The target is a DUF2089 domain-containing protein from Ruegeria sp. ANG-R. The site is mostly one face of a helix, where alanines and a leucine lie among polar and charged residues, together with a neighbouring loop.

Target sequence: MSVSRISCDMCNLHIEGPQHMPPLVRLAREDMALAEAFVLSGGNLKDLAQTLGITYPTLRKRLDAMIENLRAEIALDKQKVSQVLADIESGKIDPERGIHLLREINHDN

Starting binder, a nanobody: QVQLQESGGGLVQAGGSLRLSCAASGNIESLHVMGWYRQAPGKEREFVAAINKNGWQYYADSVKGRFTISRDNAKNTVYLQMNSLKPEDTAVYYCASIGTRYWGQGTQVTVSS

Predicted complex (target, then binder):
Amino acid sequence: MSVSRISCDMCNLHIEGPQHMPPLVRLAREDMALAEAFVLSGGNLKDLAQTLGITYPTLRKRLDAMIENLRAEIALDKQKVSQVLADIESGKIDPERGIHLLREINHDN
Amino acid sequence: QVQLQESGGGLVQAGGSLRLSCAASGNIESLHVMGWYRQAPGKEREFVAAINKNGWQYYADSVKGRFTISRDNAKNTVYLQMNSLKPEDTAVYYCASIGTRYWGQGTQVTVSS
């Protein structure tokens, strides 16, 4: 597991690049909070809408946007994988280094 | 519906700089990861850089240190500052919303020797 922590200089958090963090952690604050609330509701969207004080259609829109944003971060990880594979194939990096980079993206260790 | 419009391409001498802009309009709530791809004649489209709404940046190794991606969330605009340009950077540059398959029309960048 590789998680980079950066100390807060005057509470200006400086998180090291996205290659070290899972997609869910890379979401904007509001999407991450919504995902947490969804999990805590046990997936009960009526209860979640009531807890959040919004209508069900409004909740549905926010969930759909959050899901698309999460998929965008997952797609970025796939792009990182593709780049590493291309670099191995072209000889820019050796296969052993490439395998290490892929493990960091997938967090296999 | 999302519309992406690139601007800022052109002809520049090797070693020069260009700044590309990508203005997003329409239903922009799902534009968390924005990025740039490029396609040279006869080649596959390749990834250049990406940035999320938190400002976290990712670059292809071929442009790292020379290109800088940034975004202005208030203007819904993403920028690509390209420095130390090389003839191999010559391509059509496309703005994209990664994961949603929205693409701009492309802007030509030509770097002469």
């Amino acid at each position: 597991m590789s998680v980079s922590r950066i100390s807060c200089d005057m509470c200006n958090l400086h998180i090291e690049g996205p290659q070290h963090m899972p997609p869910l952690v890379r979401l904007a604050r509001e999407d991450m909070a919504l995902a947490e609330a969804f999990v805590l509701s046990g997936g009960n969207l009526k209860d979640l809408a009531q807890t959040l004080g919004i209508t069900y259609p409004t909740l549905r829109k926010r969930l759909d946007a959050m899901i698309e944003n999460l998929r965008a971060e997952i797609a970025l990880d796939k792009q990182k994988v593709s780049q590493v594979l291309a670099d191995i194939e072209s000889g820019k990096i050796d296969p052993e280094r490439g395998i290490h980079l892929l493990r960091e993206i997938n967090h296999d260790n | 519906q999302v519309q992406l419009q690139e601007s800022g391409g052109g002809l520049v001498q090797a070693g020069g700089s260009l700044r590309l802009s990508c203005a997003a309009s329409g239903n922009i709530e799902s534009l968390h990861v924005m990025g740039w791809y490029r396609q040279a004649p006869g080649k596959e489209r390749e990834f250049v850089a990406a940035i999320n709404k938190n400002g976290w940046q990712y670059y292809a190794d071929s442009v790292k240190g020379r290109f800088t991606i940034s975004r202005d969330n208030a203007k819904n605009t993403v920028y690509l500052q390209m420095n130390s340009l090389k003839p191999e950077d010559t391509a059509v540059y496309y703005c994209a919303s990664i994961g949603t398959r929205y693409w701009g029309q492309g802007t030509q960048v030509t770097v002469s020797s």

Residues are numbered sequentially along each chain. All structures here are computed models, and every effect on binding is predicted from them, not measured.

At the outset, binder His32 in CDR1 and Asn52 in CDR2 each hydrogen-bond to target Glu73 and the backbone of target Arg26. Along the helix, binder Val33, Phe47 and Tyr58 cover a strip from target Ala72 to Lys80. Each variant is made from, and compared with, the best design so far, called the incumbent.

Consider p.Asn54Tyr in CDR2, which is predicted to weaken binding greatly. Binder Asn54 hydrogen-bonds to the backbone of target Arg26 and Leu27, whereas the tyrosine variant has no reliable pose. A long aromatic side chain probably cannot reproduce the close approach of the small amide.

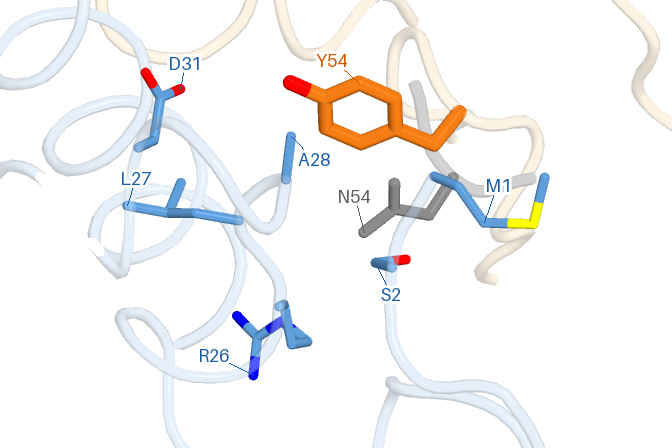
The p.Asn54Tyr change, with the old side chain gray, the new one orange, and target residues including Arg26, Leu27 and Ala28 blue. The close-ups each come from a single predicted structure, whose polar contacts are dashed; some don't hold up in repeat predictions, and the text doesn't count them.

The p.Ser30Gly variant is expected to engage the target about as strongly as the incumbent, which stays. Serine and glycine at this CDR1 position both merely graze target Glu68 and Asn69, so the hydroxyl seems to contribute little.

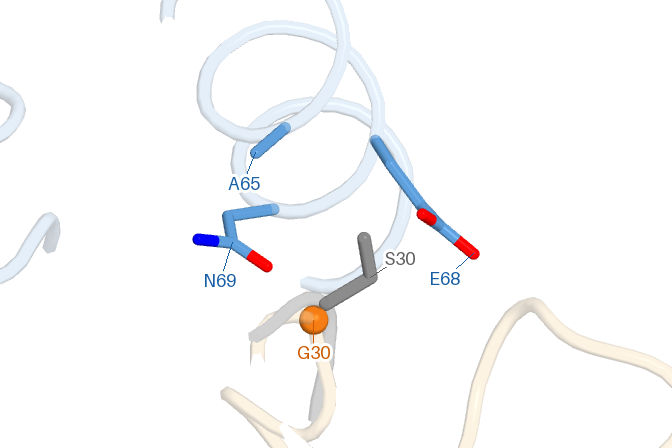
The p.Ser30Gly change beside target Ala65, Glu68 and Asn69.

Following p.Ala50Leu in CDR2, the modelled complex shows severely impaired binding. The alanine just reaches target Leu76; with leucine, the binder cannot be placed with confidence. Despite the hydrophobic neighbour, there may be no room for a branched side chain.

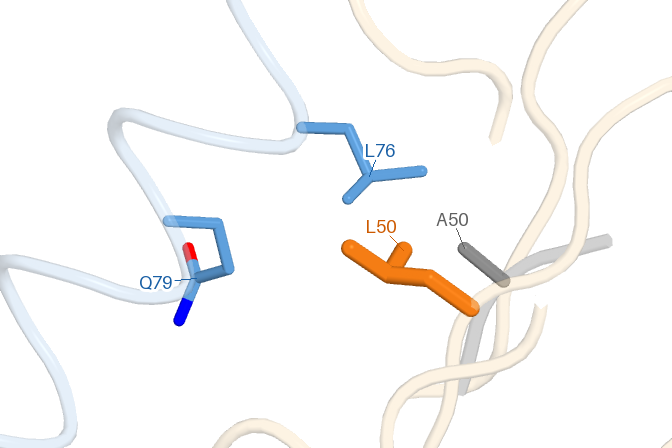
The p.Ala50Leu change with target Leu76 and Gln79.

Consider p.Asn52Asp, which sharply lowers predicted binding. The binder's amide bonds to target Glu73 and the Arg26 backbone, and no dependable pose emerges without it. Aspartate is similar in shape, but it lacks the hydrogen-bond donor and would probably repel the glutamate.

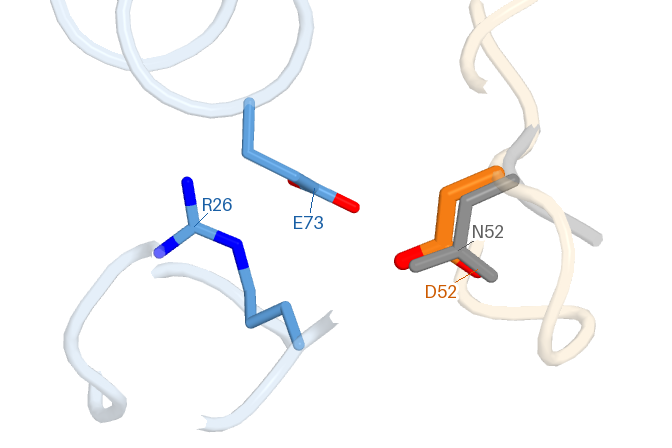
The p.Asn52Asp variant laid onto the earlier pose, with target Arg26 and Glu73.

The variant combining p.His32Arg with p.Gln57Asp is predicted to bind far less strongly than the incumbent. Besides making its hydrogen bonds, binder His32 nestles among target Leu27, Ala28, Asn69 and Glu73, while binder Gln57 in CDR2 has no consistent partner. The new pose is uncertain. Loss of the histidine is the likelier cause, though the changes are not separated.

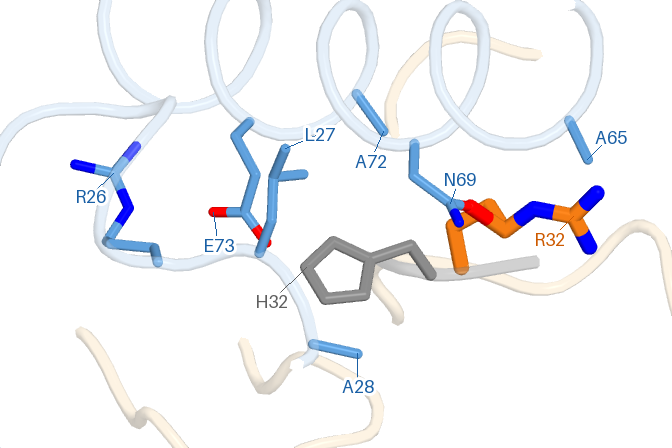
The p.His32Arg change among target Arg26, Leu27, Ala28, Asn69 and Glu73.

Following p.Val33Ala in CDR1 and p.Thr100Ala in CDR3, computed binding is weaker. The valine rests against target Ala72 and Glu73, whereas its replacement only brushes Leu76; the threonine's faint contact with target Glu68 also goes. The binder gains contacts with target Met1 and Ala28 but loses others, including the bond from its His32 to target Arg26 and the packing of its Tyr58 against target Lys80. This suggests a shift in seating, to which either change may contribute.

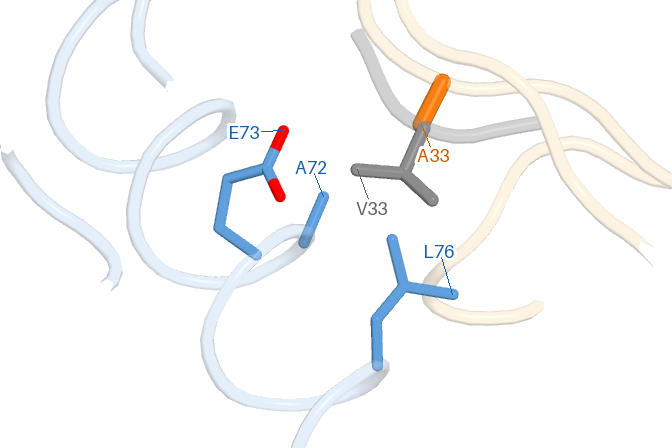
The p.Val33Ala change facing target Ala72, Glu73 and Leu76.

Consider p.Val33Asp with p.Asn52Glu, a pair expected to worsen binding markedly. Both original residues contact target Glu73, one by packing and one by hydrogen bonding, and the variant finds no convincing pose. Placing two carboxylates around a third is a plausible cause, although their shares are unknown.

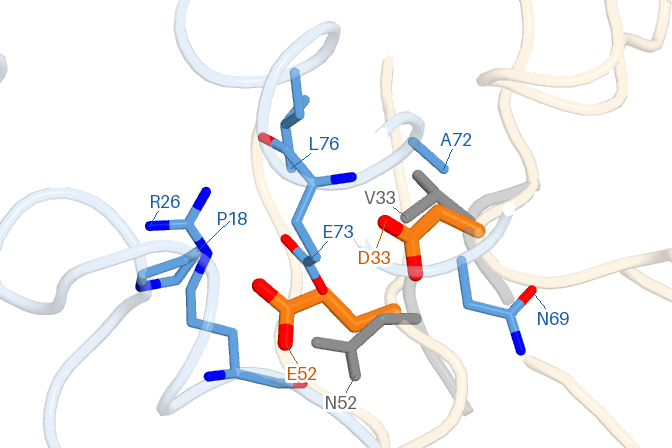
The p.Val33Asp and p.Asn52Glu changes laid onto the earlier pose, near target Arg26, Ala72 and Glu73.

The variant carrying p.Gln57Thr and p.Gly99Ser is predicted to engage the target more strongly, and it becomes the incumbent. In CDR3, glycine only skims target Glu68, Ala72 and Ala75, whereas serine settles against Ala72. Binder His32 also gains a backbone hydrogen bond to target Asn69. Neither residue at binder position 57 holds a contact, so the serine offers the readier explanation, but the gain belongs to the pair and both are carried forward.

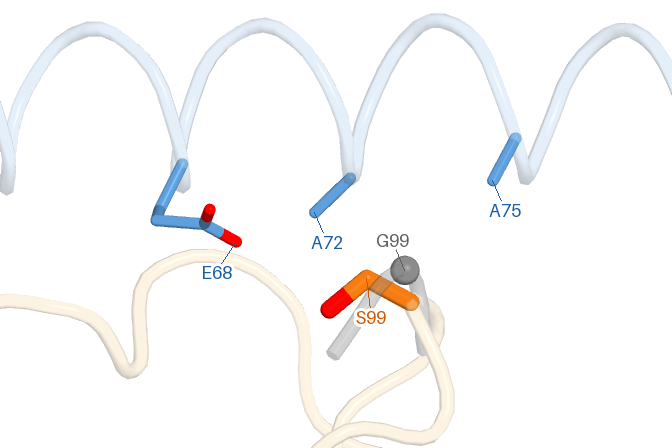
The p.Gly99Ser change beside target Glu68, Ala72 and Ala75.

Following p.Tyr58Val in CDR2, predicted binding falls steeply. In the incumbent, the tyrosine lies across target Leu76 and Lys80 and hydrogen-bonds to Gln83. The valine variant has no trustworthy pose, perhaps because it lacks the ring's reach, its flat surface and its hydroxyl.

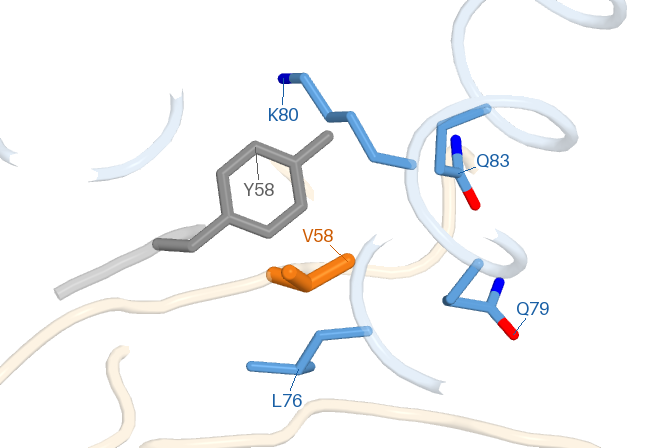
The p.Tyr58Val change with target Leu76, Gln79, Lys80 and Gln83.

Consider p.His32Tyr with p.Asn54Asp, which together greatly weaken modelled binding. Both original residues hydrogen-bond to the target backbone around Arg26, and the variant's placement is unresolved. Tyrosine may be too large for the histidine's niche, and aspartate cannot donate to a backbone carbonyl; either could account for the loss.

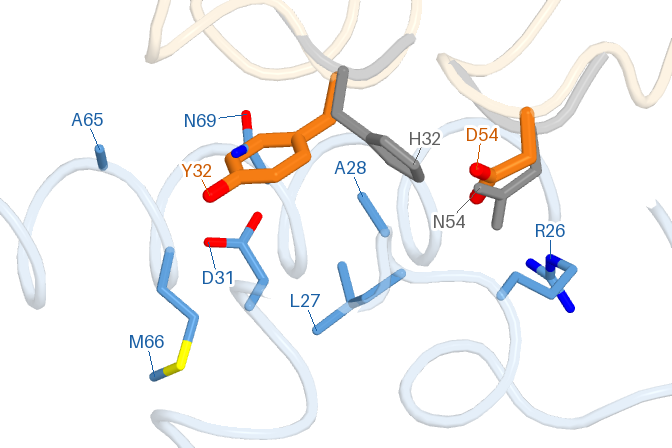
The p.His32Tyr and p.Asn54Asp changes laid onto the earlier pose, near target Arg26, Leu27, Ala28 and Asn69.

The p.Ile98Met variant is expected to bind more strongly than the incumbent and takes its place. Isoleucine at this CDR3 position touches target Ala75 and Leu76; methionine keeps both and extends to Ala72 and Gln79. Its flexible, unbranched chain probably follows the shallow helical surface better. Farther along, binder Tyr59 and Asp61 gain hydrogen bonds to target Gln83.

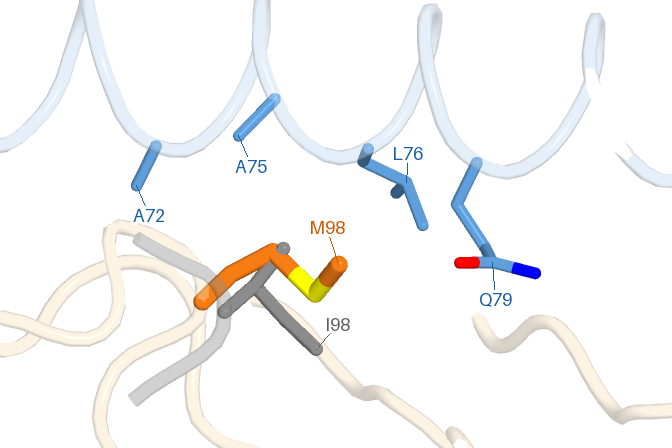
The p.Ile98Met change against target Ala72, Ala75, Leu76 and Gln79.

Following p.Asn52Ser, the complex shows much poorer predicted binding. Binder Asn52 still hydrogen-bonds to target Glu73 in the incumbent, but the serine variant cannot be positioned reliably. Serine can donate a hydrogen bond, so the result suggests that reach and geometry matter as well as polarity.

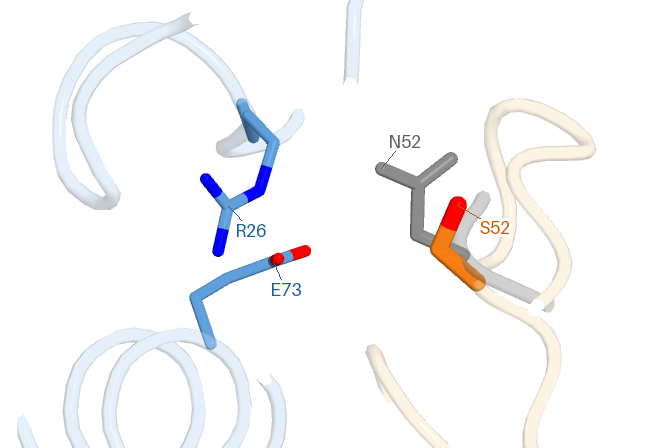
The p.Asn52Ser change with target Arg26 and Glu73.

Consider p.Glu29Gln in CDR1, which leaves computed binding about the same and is not retained. Both residues bond to target Asn69 through their backbone, an interaction that should depend little on side-chain charge.

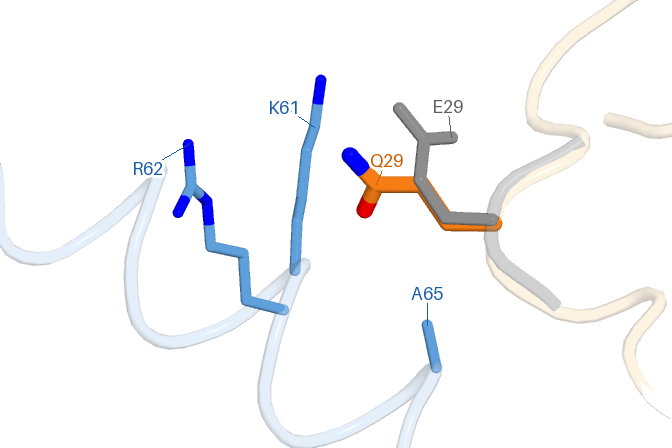
The p.Glu29Gln change near target Lys61, Arg62 and Ala65.

The variant with p.His32Glu and p.Ser99Met is predicted to engage the target far more weakly than the incumbent. Binder His32 bridges the target's loop and helix, and binder Ser99 by now hydrogen-bonds to target Glu68. The variant yields no secure pose. Repulsion from target Glu73 and crowding by the methionine are both possible, and cannot be told apart here.

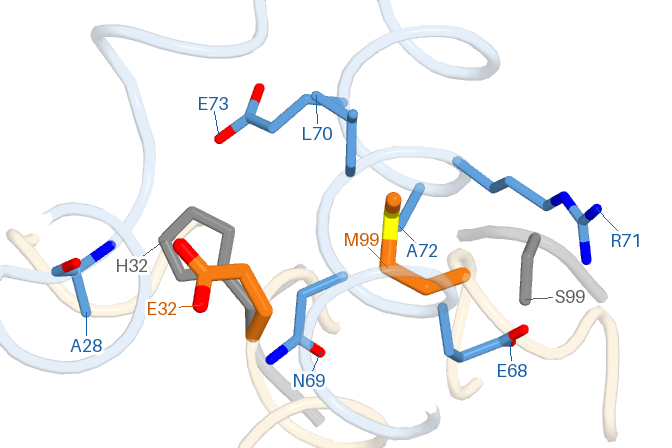
The p.His32Glu and p.Ser99Met changes laid onto the earlier pose, near target Glu68, Asn69, Ala72 and Glu73.

Following p.Leu31Gly in CDR1, expected binding is greatly impaired. The leucine makes only glancing contact with target Asn69, and the variant's pose is uncertain, so the contacts do not explain the loss. Glycine might loosen the loop that presents binder His32.

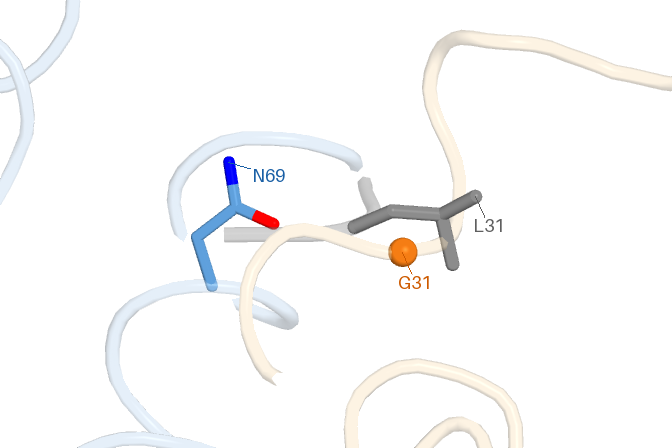
The p.Leu31Gly change beside target Asn69.

Consider p.Ser99Lys, which makes predicted binding much worse. Lysine lies against target Glu68 and Ala72, but loses the serine's hydrogen bond to Glu68 and forms no salt bridge in its place. Bonds from binder Glu29 and His32 to target Asn69, and from binder Tyr58 to target Gln83, also disappear. New framework contacts, including a salt bridge from binder Glu46 to target Lys92, do not compensate. The longer side chain may push the binder out of register.

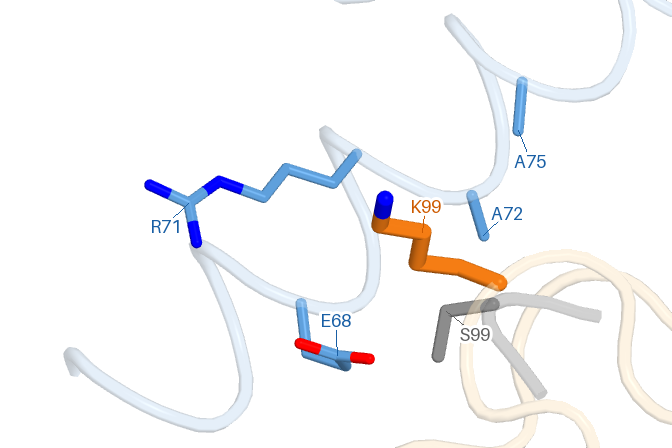
The p.Ser99Lys change with target Glu68, Arg71, Ala72 and Ala75.

The p.Lys53Arg variant is modelled as binding about as strongly as the incumbent and is set aside. Neither basic residue at this CDR2 position keeps a contact with the target, consistent with a neutral exchange.

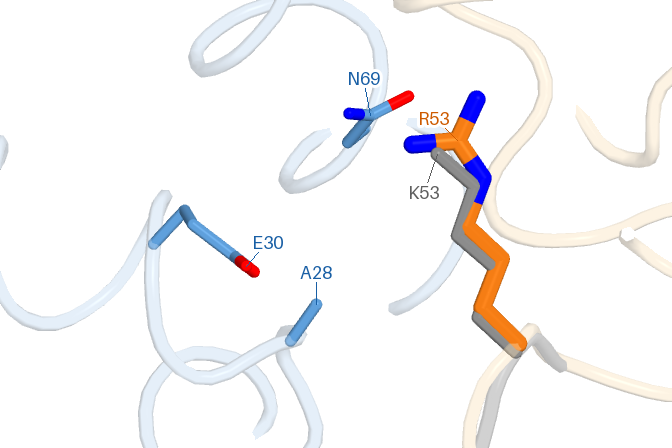
The p.Lys53Arg change with target Ala28, Glu30 and Asn69.

Following p.Trp56Ser in CDR2, predicted binding improves, and the variant becomes the incumbent. Tryptophan leans on target Pro18, Met21 and Arg26, whereas serine has no lasting contact; meanwhile, binder Tyr58 gains packing against target Gln83. The local contacts do not explain the improvement. Removing the bulky ring may let the binder sit better along the helix.

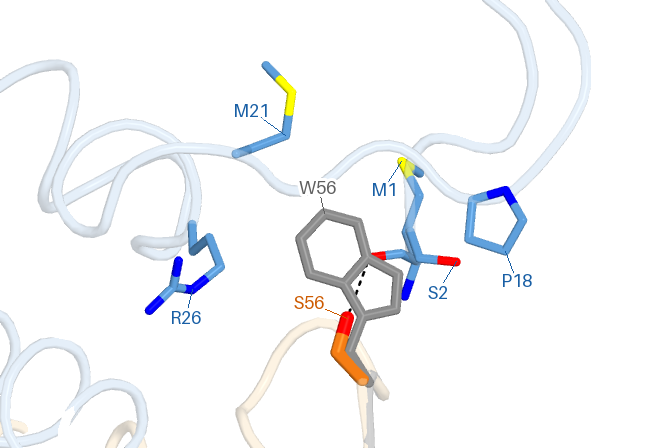
The p.Trp56Ser change with target Pro18, Met21 and Arg26.

Consider p.Tyr58Asp, which is expected to weaken binding severely. Aspartate stays against target Lys80 and forms a salt bridge with it, but gives up the tyrosine's contacts with target Leu76 and Gln83. Backbone bonds from binder Tyr59 and Asp61 to target Gln83, and from binder Leu31 to target Asn69, are lost too. As with valine, a short side chain seems unable to replace the ring, even with a complementary charge.

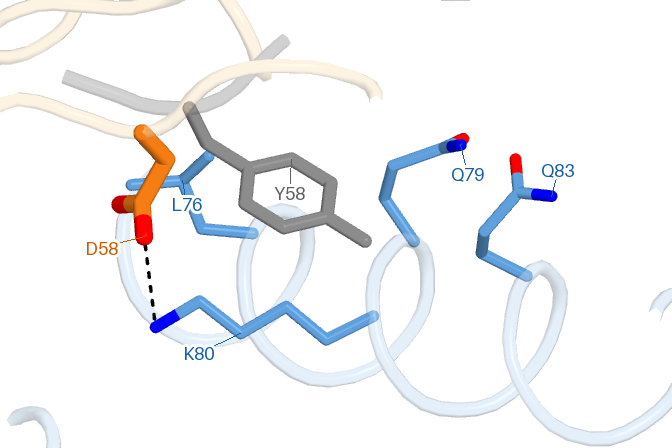
The p.Tyr58Asp change facing target Leu76, Gln79, Lys80 and Gln83.

The best design overall carries p.Trp56Ser, p.Gln57Thr, p.Ile98Met and p.Gly99Ser. It is predicted to bind far better than the starting nanobody, and its interface is modelled with confidence.

Final sequence: QVQLQESGGGLVQAGGSLRLSCAASGNIESLHVMGWYRQAPGKEREFVAAINKNGSTYYADSVKGRFTISRDNAKNTVYLQMNSLKPEDTAVYYCASMSTRYWGQGTQVTVSS

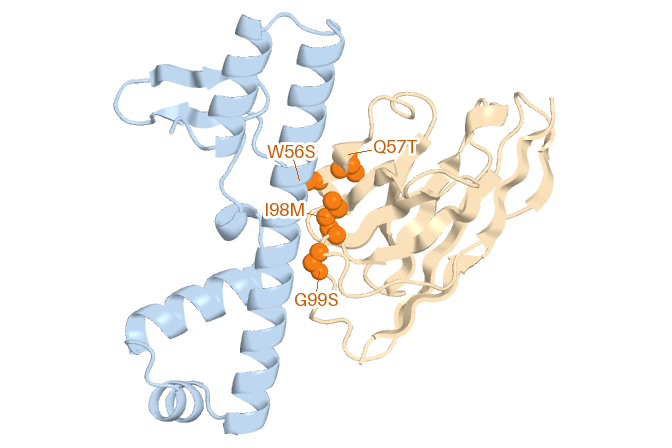
The whole final complex, with the target pale blue, the binder pale orange and the side chains that differ from the start as orange spheres.

The predictions favor a binder with closely fitted polar groups where the target's loop meets its helix. Binder His32, Asn52 and Asn54 between them hydrogen-bond to target Glu73 and the backbone of Arg26 and Leu27, while the CDR1 backbone holds target Asn69. Along the helix, the favored binder residues are a compact hydrophobe, Val33, over target Ala72; a flexible one, Met98, spanning target Ala72 to Gln79; and an aromatic, Tyr58, reaching target Leu76, Lys80 and Gln83. A small polar residue at binder position 99 appears to suit target Glu68 and Ala72, though serine's benefit is seen only together with binder Thr57. At the ends of the final interface, binder Arg101 and Asp61 form salt bridges with target Glu68 and Lys92, respectively.

On the binder, the predictions disfavor acidic residues facing target Glu73, a shorter side chain at position 52 or 58, added bulk at 50, 54 or 99, and glycine at 31. They tolerate the modest exchanges tried at 29, 30 and 53, and at 56 they prefer serine to tryptophan, even though the larger residue touches more of the target.